# Design review: a nanobody against a YgjP-like metallopeptidase domain

The target is the YgjP-like metallopeptidase domain-containing protein from Bacillota.

Target sequence: MTNQLEDLQINIIYSKRKTISIELRMDELIVRAPKGMSRYEINKFLSEKQSWIEKHLAKLQEQRSALEQLPPFTMDEIRKLAAQALISIPEKVKKYAPIVGVSYGRITIRNQRSRWGSCSGKGNLNFNCLLMLFPDDVIDYVVVHELCHRKYMNHSADFYAEVERVFPEYRRCQKWLKENGWVYISRLP

Starting nanobody, 118 residues, numbered sequentially along the chain: QVQLVESGGGLVQPGGSLRLSCVDSRSPLFRMRQNWYRQAPGKERELVAALSFGVITNYADSVKGRFTISRDNAKNTVYLQMRDLKPEDTAVYYCNLIILDNAGGGPWGQGTQVTVSS

Predicted starting complex, target first:
């Protein structure tokens, strides 16, 4: 069995910043560097982080290998999840909207690869049908998160203070999503 | 500048084993991919085994199941463990390193001769 990280893509993005940072994803290493930093300086920084990068790639490779043993969701499975979400998620929104103290517009169920939910400036809410596979408290957290965008459109300290007021255990759910969410995304057709 | 030194070659009978070593100079450069190539007389250099980012292995079909690439970070050494050697494995073996600054191919060492004779 060949692994899925055969040639990791390294993307260097220069911007107006003072420090270099790295972000490791499933298929790429993103390096955000100050404008004008030399390729030599970036190479030296990456060499200092080489052990960290390799350890995290090994974890991702292990997770990807386990995931490759699972079949992709069929379209019938996606339709069933969407049907479940169309019933379950509006009920959760109805429950939490008054607790957050906000109104909302249209609720739409999607099967996106990029996000679990969103909230437009007009209050239209979108949710991923794959949420139906998550623990119930994690689903509640995502609903609360998107409703709180009716008060704060960014992820400021005030935003998370409001999330915490409504859902005190949100950090546990946030950690669960970070650690587990990608397993389900990788099974989308 | 990265310097690579191969060793461990020799004369071996068919079915035998050898372990090649490639010692790296410990240059402070990010190592993306570590390769073993071989070149038989009159033939082009061919990739035999690769280790990408210390984790991802790839092998030529002709050696799959018989050769294993590995790395010892403490010794800055990449190994090619060769088992069940065959006359067609006779070649000079080279290690090679791909780094961020030199994506067109790294420096080559002098190689180590492997001879499998019946």
């Amino acid at each position: 069995m060949t692994n899925q990280l055969e040639d990791l893509q390294i993307n260097i993005i220069y911007s107006k910043r003072k420090t270099i940072s790295i972000e490791l994803r499933m298929d790429e290493l993103i390096v955000r560097a100050p404008k004008g930093m030399s390729r030599y300086e970036i190479n030296k920084f990456l060499s200092e982080k080489q052990s960290w990068i390799e350890k995290h790639l090994a974890k991702l490779q292990e997770q990807r290998s386990a995931l490759e043993q699972l079949p992709p969701f069929t379209m019938d499975e996606i339709r069933k999840l969407a049907a479940q979400a169309l019933i379950s998620i509006p009920e959760k929104v109805k429950k939490y909207a008054p607790i957050v103290g906000v109104s909302y517009g249209r609720i739409t169920i999607r099967n996106q690869r990029s996000r679990w939910g969103s909230c437009s400036g007009k209050g239209n809410l979108n949710f991923n049908c794959l949420l139906m596979l998550f623990p119930d408290d994690v689903i509640d957290y995502v609903v609360v998160h998107e409703l709180c965008h009716r008060k704060y459109m960014n992820h400021s300290a005030d935003f998370y203070a409001e999330v915490e007021r409504v859902f005190p255990e949100y950090r546990r759910c946030q950690k669960w999503l970070k650690e587990n969410g990608w397993v389900y995304i990788s099974r989308l057709p | 500048q990265v310097q690579l030194v191969e060793s461990g070659g020799g004369l071996v009978q068919p079915g035998g084993s050898l372990r090649l070593s490639c010692v790296d100079s410990r240059s402070p450069l990010f190592r993306m991919r570590q390769n073993w190539y071989r070149q038989a007389p009159g033939k082009e250099r061919e990739l035999v085994a690769a280790l990408s980012f210390g984790v991802i292995t790839n092998y030529a079909d002709s050696v799959k199941g018989r050769f294993t690439i590995s790395r010892d970070n403490a010794k800055n050494t990449v190994y090619l463990q060769m088992r069940d050697l065959k006359p067609e494995d006779t070649a000079v073996y080279y290690c090679n390193l791909i780094i961020l600054d030199n994506a067109g191919g790294g420096p080559w060492g002098q190689g180590t001769q492997v001879t499998v004779s019946s």

Structures and outcomes alike are computed, not measured: the effect of every sequence change is inferred from how a structure prediction model judges the interface.

## Trial 1: Pro28Gly/Leu29Ile/Phe53Leu

Binding to the target under Pro28Gly/Leu29Ile/Phe53Leu is predicted to be improved, so all three mutations carry forward. Positions 28 and 29 sit in CDR1, and position 53 in CDR2. In the starting design, the backbone of Pro28 hydrogen-bonds to target Ser47, Leu29 rests against target Asn43, and Phe53 lies on target Leu8, Ile10 and Leu57. Afterwards Gly28 and Ile29 make only fleeting contact with the target, while Leu53 keeps Leu8 and Leu57 but lets go of Ile10. Binder Arg33 also settles against target Asp7. On paper the contacts get thinner, so they do not explain the gain. Perhaps a smaller greasy side chain simply suits position 53 better, but the three mutations share the credit.

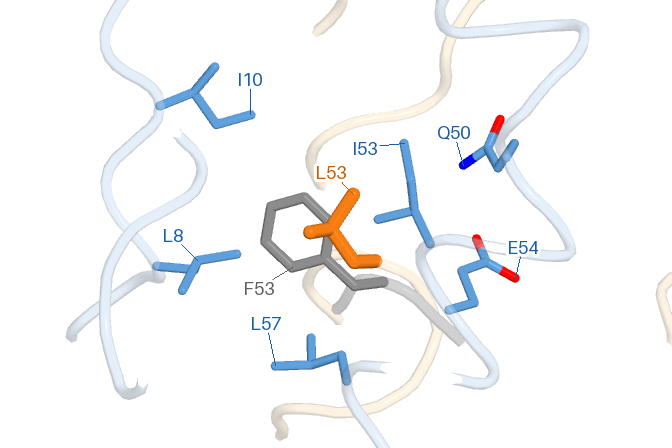
Close-up of Phe53Leu, with the old side chain in gray, the new one in orange and target residues Leu8, Ile10, Gln50, Ile53, Glu54 and Leu57 in blue. Here and below, any dashes link polar atoms that lie close in one sampled model; the text counts only contacts that most of the models share.

## Trial 2: Ile29Val/Ser52Thr

My guess is that Ile29Val/Ser52Thr strengthens binding, and the pair joins the best design so far. Val29, in CDR1, grazes the same target residues as Ile29 did: Asn43, Ser47 and Gln50. In CDR2, Ser52 hydrogen-bonds to target Asp7; Thr52 gives up that bond and merely skims Asp7 and Leu8. Binder Arg33 also loses its contact with Asp7. Nothing in these contacts accounts for the predicted gain. At most, they suggest that the hydrogen bond from position 52 is dispensable.

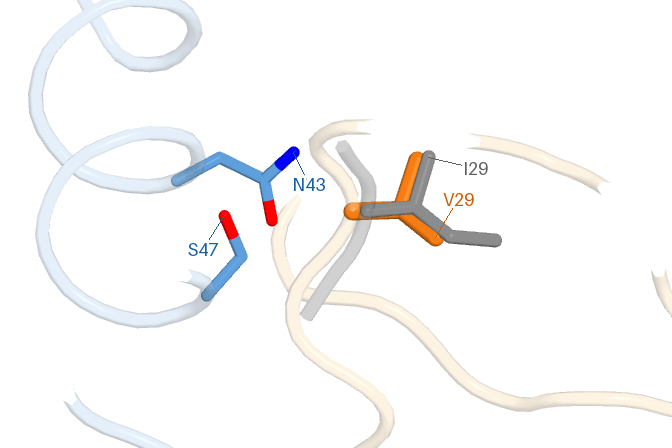
Close-up of Ile29Val beside target residues Asn43 and Ser47.

## Trial 3: Val29Ile/Leu100Tyr

The Val29Ile/Leu100Tyr variant, modelled in complex with the target, is seemingly no different as a binder, and the best design so far keeps Val29 and Leu100. Leu100, in CDR3, sits against target Ile12, Ile42 and Asn43. Tyr100 covers more ground, reaching Ile10, Arg39 and Leu46 as well, and its side chain hydrogen-bonds to the backbone of target Arg39 and Asn43. Ile29 touches the target as lightly as Val29. Elsewhere, binder Leu53 picks up target Ile53, while binder Phe30 loses target Leu29. The larger aromatic ring may be gaining contacts at one end of the interface that are paid for at the other.

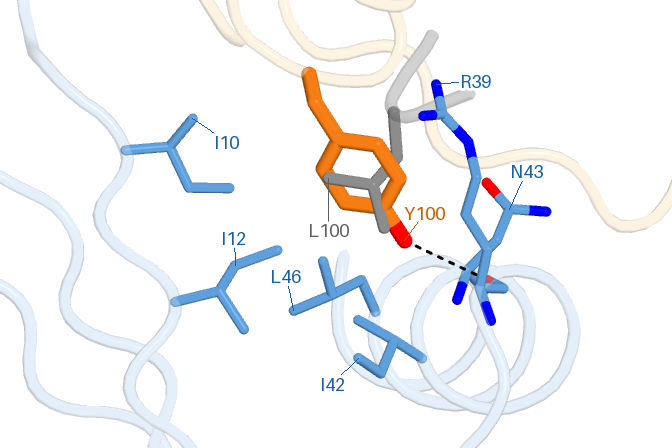
Close-up of Leu100Tyr with target residues Ile10, Ile12, Arg39, Ile42, Asn43 and Leu46.

## Trial 4: Val29Gly/Arg33Lys/Asp101Glu

Binding to the target under Val29Gly/Arg33Lys/Asp101Glu is predicted to be impaired, and none of the three is kept. Two of the new contacts look attractive: the backbone of Gly29 hydrogen-bonds to target Ser47, and Lys33, also in CDR1, forms a salt bridge with target Asp7, where Arg33 had only brushed Leu5. In CDR3, Glu101 makes passing contact with target Tyr40 and Asn43, much as Asp101 did with Arg39 and Tyr40. Against this, the backbone hydrogen bond from Gly28 to target Asn43 disappears. A second glycine beside Gly28 may leave this stretch of CDR1 too flexible, though the trial cannot separate the three mutations.

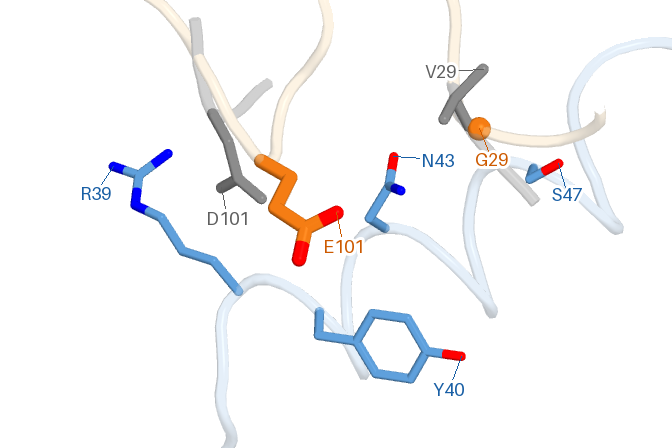
Close-up of Val29Gly and Asp101Glu with target residues Arg39, Tyr40, Asn43 and Ser47.

## Trial 5: Gly28Pro/Val29Leu/Leu53Phe

My guess is that Gly28Pro/Val29Leu/Leu53Phe weakens binding, and by a large margin, so the best design so far stands. The three mutations restore the starting residues at these positions, now alongside Thr52. The backbone hydrogen bond from Gly28 to target Asn43 is lost, and Pro28 only skirts Asn43, Lys44 and Ser47. Leu29 is as peripheral as Val29, and Phe53 covers the same Leu8 and Leu57 as Leu53. Binder Phe30 gains target Ile10, while binder Val55 loses target Gln61. The missing Gly28 bond is the clearest cost, but it is modest beside so large a predicted drop.

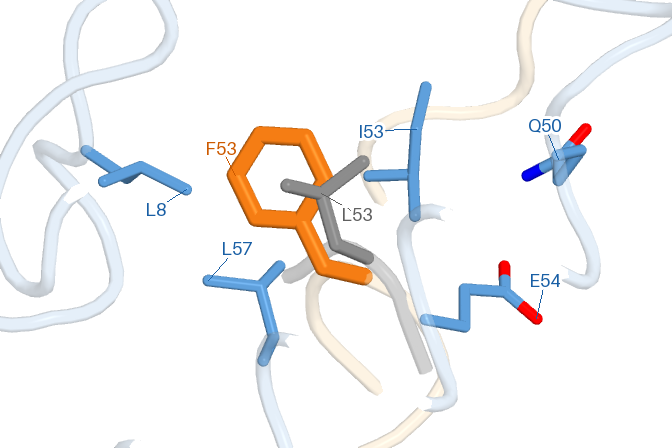
Close-up of Leu53Phe with target residues Leu8, Gln50, Ile53, Glu54 and Leu57.

## Trial 6: Thr52Val/Leu53Asn

The Thr52Val/Leu53Asn variant, modelled in complex with the target, is seemingly a much weaker binder, and the best design so far is unchanged. Both positions are in CDR2. Val52 leans more firmly on target Asp7 than Thr52 did. The side chain of Asn53 hydrogen-bonds to the backbone of target Glu6 and still touches Leu8 and Leu57. Binder Asp101 even forms a salt bridge with target Arg39, and binder Phe30 reaches Ile10. The losses are the Gly28 bond to Asn43, the contact of Phe30 with Leu29, and that of binder Ile56 with Leu57. A likely reason is that polar asparagine is a poor match for the greasy Leu8 and Leu57, whatever bond it gains nearby.

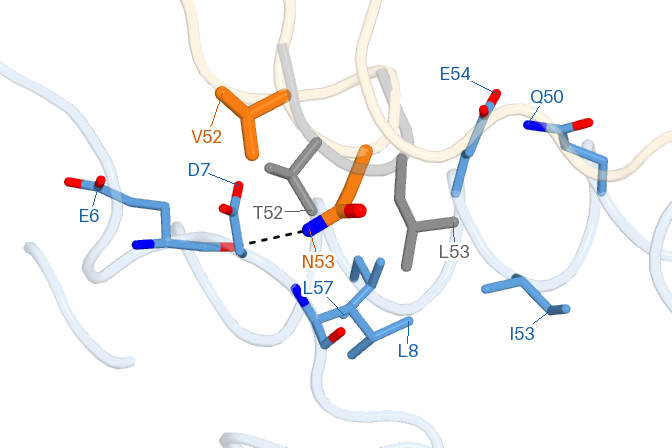
Close-up of Thr52Val and Leu53Asn with target residues Glu6, Asp7, Leu8, Gln50, Ile53, Glu54 and Leu57.

## Trial 7: Val29Thr/Phe30Lys/Arg31Tyr

Binding to the target under Val29Thr/Phe30Lys/Arg31Tyr is predicted to be strongly impaired, and the mutations are dropped. All three lie in CDR1. In the best design so far, Phe30 nestles among target Leu29, Leu46, Ser47, Gln50 and Ile53, and its backbone hydrogen-bonds to target Asn43. The backbone of Arg31 bonds to target Gln50. In the variant, the model no longer places the three residues reliably, so no replacement contacts can be read. Putting a charged lysine where a phenylalanine met leucines and an isoleucine is a plausible cause.

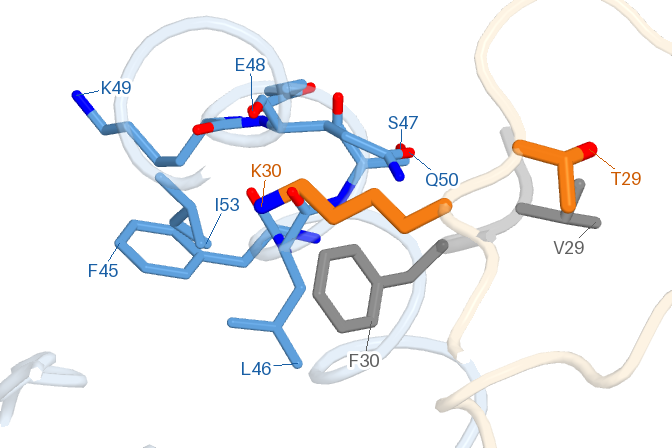
Close-up of Val29Thr and Phe30Lys, with the variant laid onto the earlier design's pose, and target residues Phe45, Leu46, Ser47, Glu48, Lys49, Gln50 and Ile53.

## Trial 8: Phe30Thr/Arg31Thr

My guess is that Phe30Thr/Arg31Thr weakens binding severely, and the best design so far keeps Phe30 and Arg31. The same CDR1 contacts are at stake: the ring of Phe30 among target Leu29, Leu46 and Ile53, and the two backbone hydrogen bonds to Asn43 and Gln50. With threonine at both positions, the predicted placement is too uncertain to say what survives. Threonine is small and partly polar, so it probably cannot fill the space that the phenylalanine occupies.

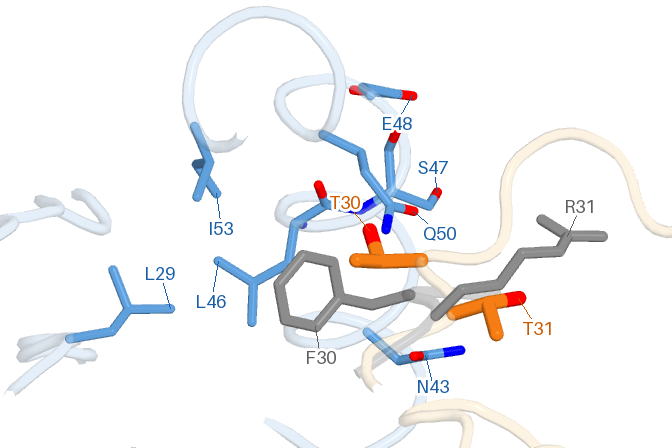
Close-up of Phe30Thr and Arg31Thr, with the variant laid onto the earlier design's pose, and target residues Leu29, Asn43, Leu46, Ser47, Glu48, Gln50 and Ile53.

## Trial 9: Phe30Ile/Arg31His/Met32Val

The Phe30Ile/Arg31His/Met32Val variant, modelled in complex with the target, is seemingly a far weaker binder, and nothing carries forward. Alongside the Phe30 and Arg31 contacts, this trial alters Met32, the CDR1 residue that sits on target Ile10. The model gives no trustworthy position for any of the three replacements. Isoleucine is greasy like phenylalanine but smaller and not aromatic, which may leave the Phe30 site underfilled. The shares of His31 and Val32 remain unknown.

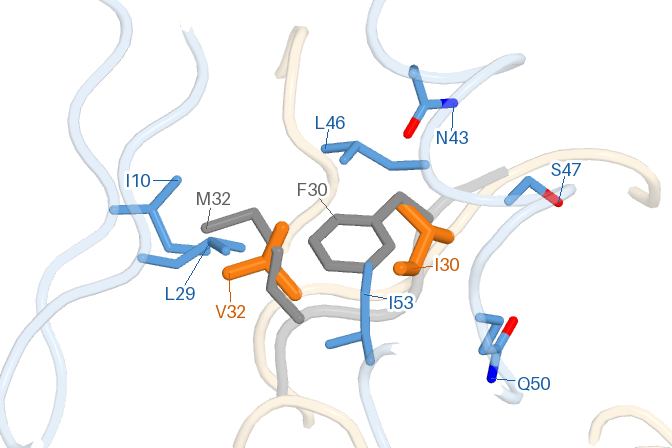
Close-up of Phe30Ile and Met32Val with target residues Ile10, Leu29, Asn43, Leu46, Ser47, Gln50 and Ile53.

## Trial 10: Arg31Gln/Leu100Arg

Binding to the target under Arg31Gln/Leu100Arg is predicted to be heavily impaired, so the best design so far stays in place. Phe30 is untouched here. What changes is Arg31, whose backbone bonds to target Gln50, and Leu100, the CDR3 residue resting on target Ile12, Ile42 and Asn43. Neither new residue is placed with any certainty. Arginine brings a charge to a spot lined by two isoleucines, which probably hurts, although Gln31 may contribute too.

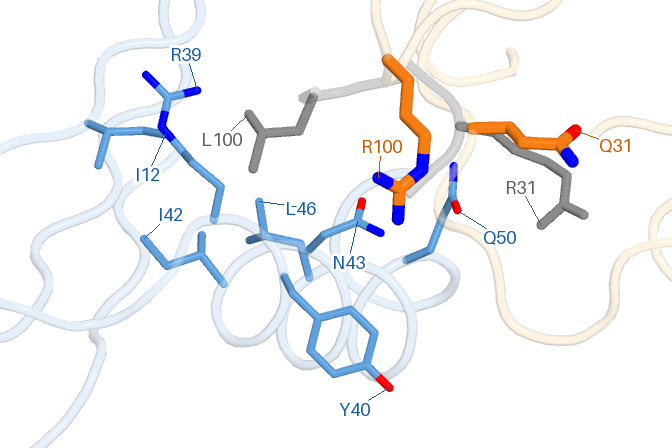
Close-up of Arg31Gln and Leu100Arg, with the variant laid onto the earlier design's pose, and target residues Ile12, Arg39, Tyr40, Ile42, Asn43, Leu46 and Gln50.

## Trial 11: Phe30Trp/Arg33Lys

My guess is that Phe30Trp/Arg33Lys weakens binding by a wide margin, and both mutations are set aside. Tryptophan keeps an aromatic, mostly greasy side chain at position 30, and Arg33 has only a glancing contact with target Leu5 to lose. Even so, the model cannot settle either residue against the target. Tryptophan is bulkier than phenylalanine and may not fit among target Leu29, Leu46 and Ile53. Lys33 was also present in the weaker variant of Trial 4, so its part cannot be ruled out.

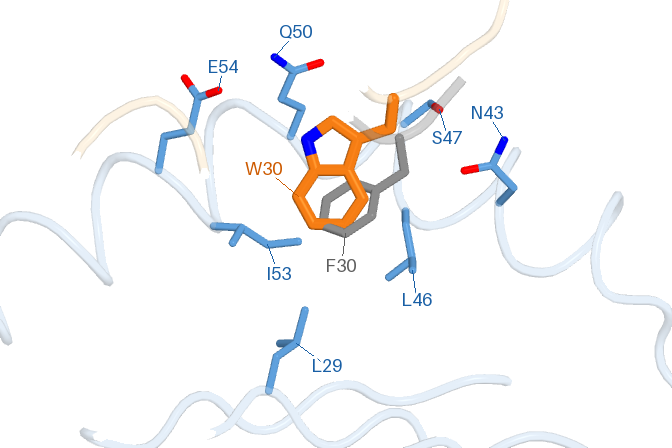
Close-up of Phe30Trp with target residues Leu29, Asn43, Leu46, Ser47, Gln50, Ile53 and Glu54.

## Trial 12: Phe30Leu/Arg31Ser/Asn58His

The Phe30Leu/Arg31Ser/Asn58His variant, modelled in complex with the target, is seemingly a much poorer binder, and the best design so far holds. This time the contacts can be read. Leu30 still meets target Leu46, Ser47 and Gln50, but loses Leu29, Ile53 and the backbone hydrogen bond to Asn43. Ser31 no longer bonds to Gln50, and His58, in CDR2, gives up the slight touch Asn58 had on Asp7. The Gly28 bond to Asn43 goes as well. New hydrogen bonds from binder Asn73 to target Gln50 and Glu54, and a contact between binder Leu53 and target Ile53, do not make up for this. Leucine is smaller than phenylalanine, which fits its shorter list of contacts.

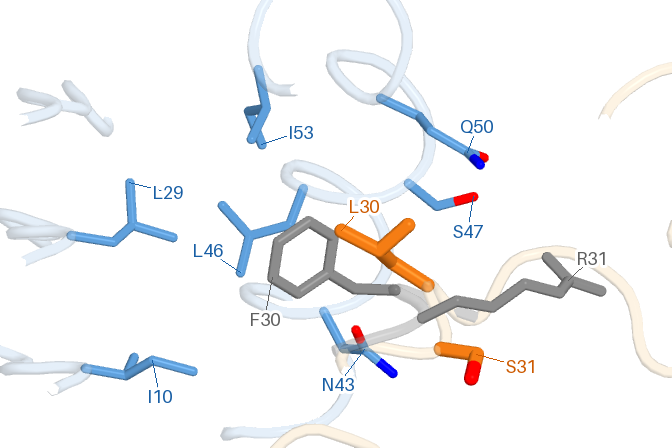
Close-up of Phe30Leu and Arg31Ser with target residues Ile10, Leu29, Asn43, Leu46, Ser47, Gln50 and Ile53.

## Trial 13: Val29Pro/Leu53Phe

Binding to the target under Val29Pro/Leu53Phe is predicted to be greatly impaired, and Val29 and Leu53 stay. Val29 is only marginal at the interface, whereas Leu53 covers target Leu8 and Leu57. The model finds no dependable position for either replacement. Proline is rigid and may force CDR1 into a shape that does not suit the neighboring Phe30. Phe53 is again part of a losing combination, as in Trial 5, but never on its own.

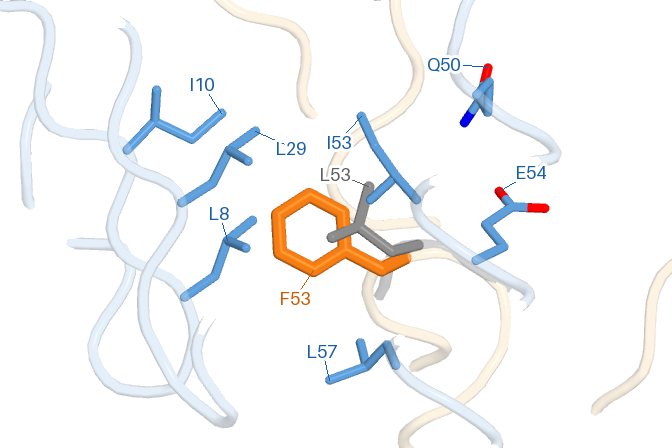
Close-up of Leu53Phe with target residues Leu8, Ile10, Leu29, Gln50, Ile53, Glu54 and Leu57.

## Trial 14: Arg31Glu/Leu53Arg/Gly54Ser

My guess is that Arg31Glu/Leu53Arg/Gly54Ser weakens binding drastically, and the best design so far is retained. Arg31 contributes its backbone bond to target Gln50, Leu53 its cover of Leu8 and Leu57, and Gly54, next to it in CDR2, a faint touch on target Glu54. None of the replacements is positioned with confidence. The charge of Arg53 is a poor partner for two leucines, which may be part of the problem, as with Asn53 in Trial 6.

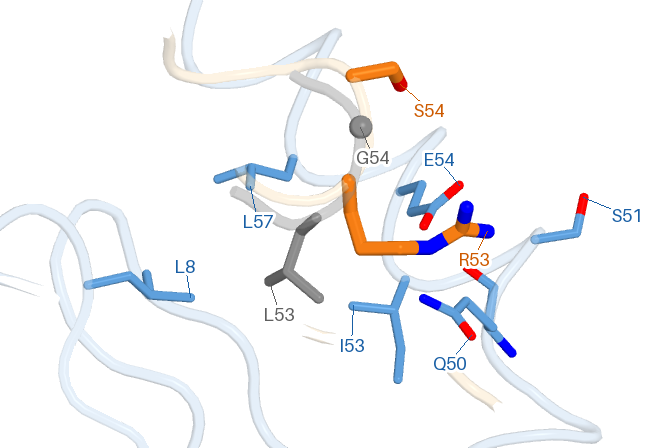
Close-up of Leu53Arg and Gly54Ser, with the variant laid onto the earlier design's pose, and target residues Leu8, Gln50, Ser51, Ile53, Glu54 and Leu57.

## Trial 15: Met32Ile/Asp101Leu

The Met32Ile/Asp101Leu variant, modelled in complex with the target, is seemingly a stronger binder, and it becomes the best design so far. Ile32 holds the same place on target Ile10 as Met32 did. The visible change is in CDR3: Asp101 had only skimmed target Arg39 and Tyr40, whereas Leu101 lies firmly against both and against Asn43. A greasy side chain probably uses this surface better than a short acidic one, though Ile32 may share the credit.

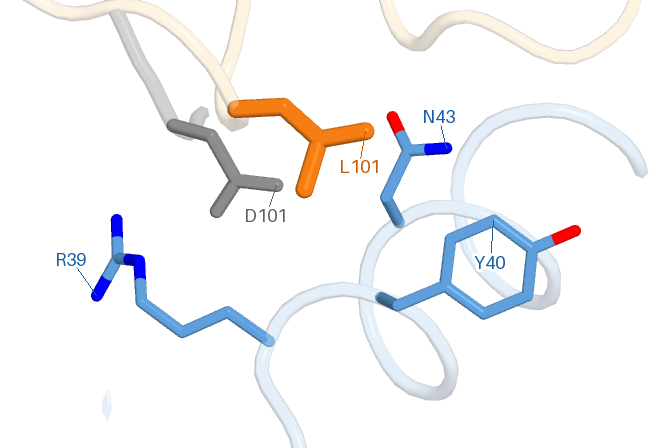
Close-up of Asp101Leu with target residues Arg39, Tyr40 and Asn43.

## Trial 16: Phe30Trp/Arg31Lys

Binding to the target under Phe30Trp/Arg31Lys is predicted to be severely impaired, and the mutations are not kept. The contacts at risk are again those of Phe30 with its greasy neighbors and the backbone bonds to target Asn43 and Gln50. Neither Trp30 nor Lys31 is reliably placed. Lysine preserves the positive charge of Arg31, so loss of charge cannot be the reason; the extra bulk of tryptophan is the likelier one.

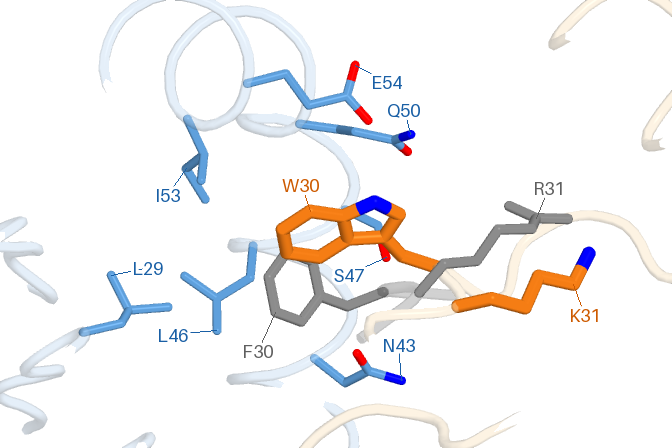
Close-up of Phe30Trp and Arg31Lys with target residues Leu29, Asn43, Leu46, Ser47, Gln50, Ile53 and Glu54.

## The design that stands at the end

The best design overall is the one from Trial 15. It differs from the start by Pro28Gly, Leu29Val, Met32Ile, Ser52Thr, Phe53Leu and Asp101Leu. It is predicted to bind far better than the starting nanobody, with moderate confidence in the modelled interface.

Final sequence: QVQLVESGGGLVQPGGSLRLSCVDSRSGVFRIRQNWYRQAPGKERELVAALTLGVITNYADSVKGRFTISRDNAKNTVYLQMRDLKPEDTAVYYCNLIILLNAGGGPWGQGTQVTVSS

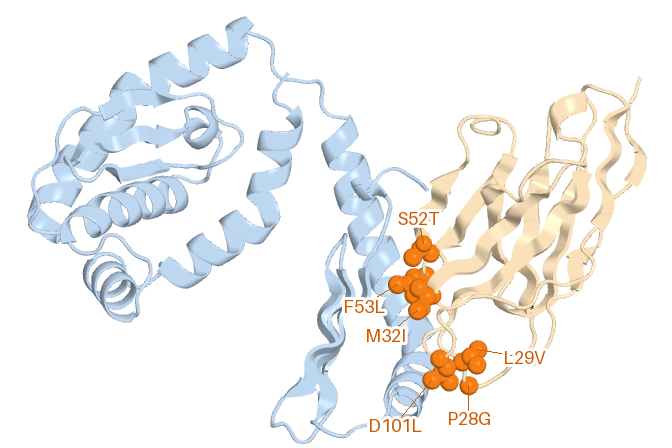
The whole final complex, with the target in pale blue, the binder in pale orange and the side chains that differ from the start as orange spheres.

## What this target wants from a binder

The predictions favor a greasy binder surface with a few well-kept backbone hydrogen bonds. Phe30 is the center of it, set among target Leu29, Leu46, Ser47, Gln50 and Ile53. Lysine, threonine, isoleucine, leucine and tryptophan there all coincide with large predicted losses, always with a partner mutation, so keeping phenylalanine is the safest reading. Arg31 is best left alone too. Its known contact comes from the backbone, so why every replacement accompanies a loss is unclear.

Position 53 favors leucine over target Leu8 and Leu57; phenylalanine, asparagine and arginine all appear in weaker combinations. At position 100, a greasy or aromatic side chain is favored: leucine and tyrosine look equivalent, while arginine appears in a much weaker pair. Position 101 seems to favor leucine against target Arg39, Tyr40 and Asn43, and position 32 accepts isoleucine on target Ile10.

Gly28 and Val29 touch the target lightly, yet proline at either position comes only with weaker designs or the starting one. Binder Val55, Ile56 and Arg71, the last in a salt bridge with target Glu54, were never varied and are worth keeping. Above all, the predictions advise against placing charged or polar side chains opposite the target's leucines and isoleucines, and against counting a new hydrogen bond or salt bridge as a gain in itself.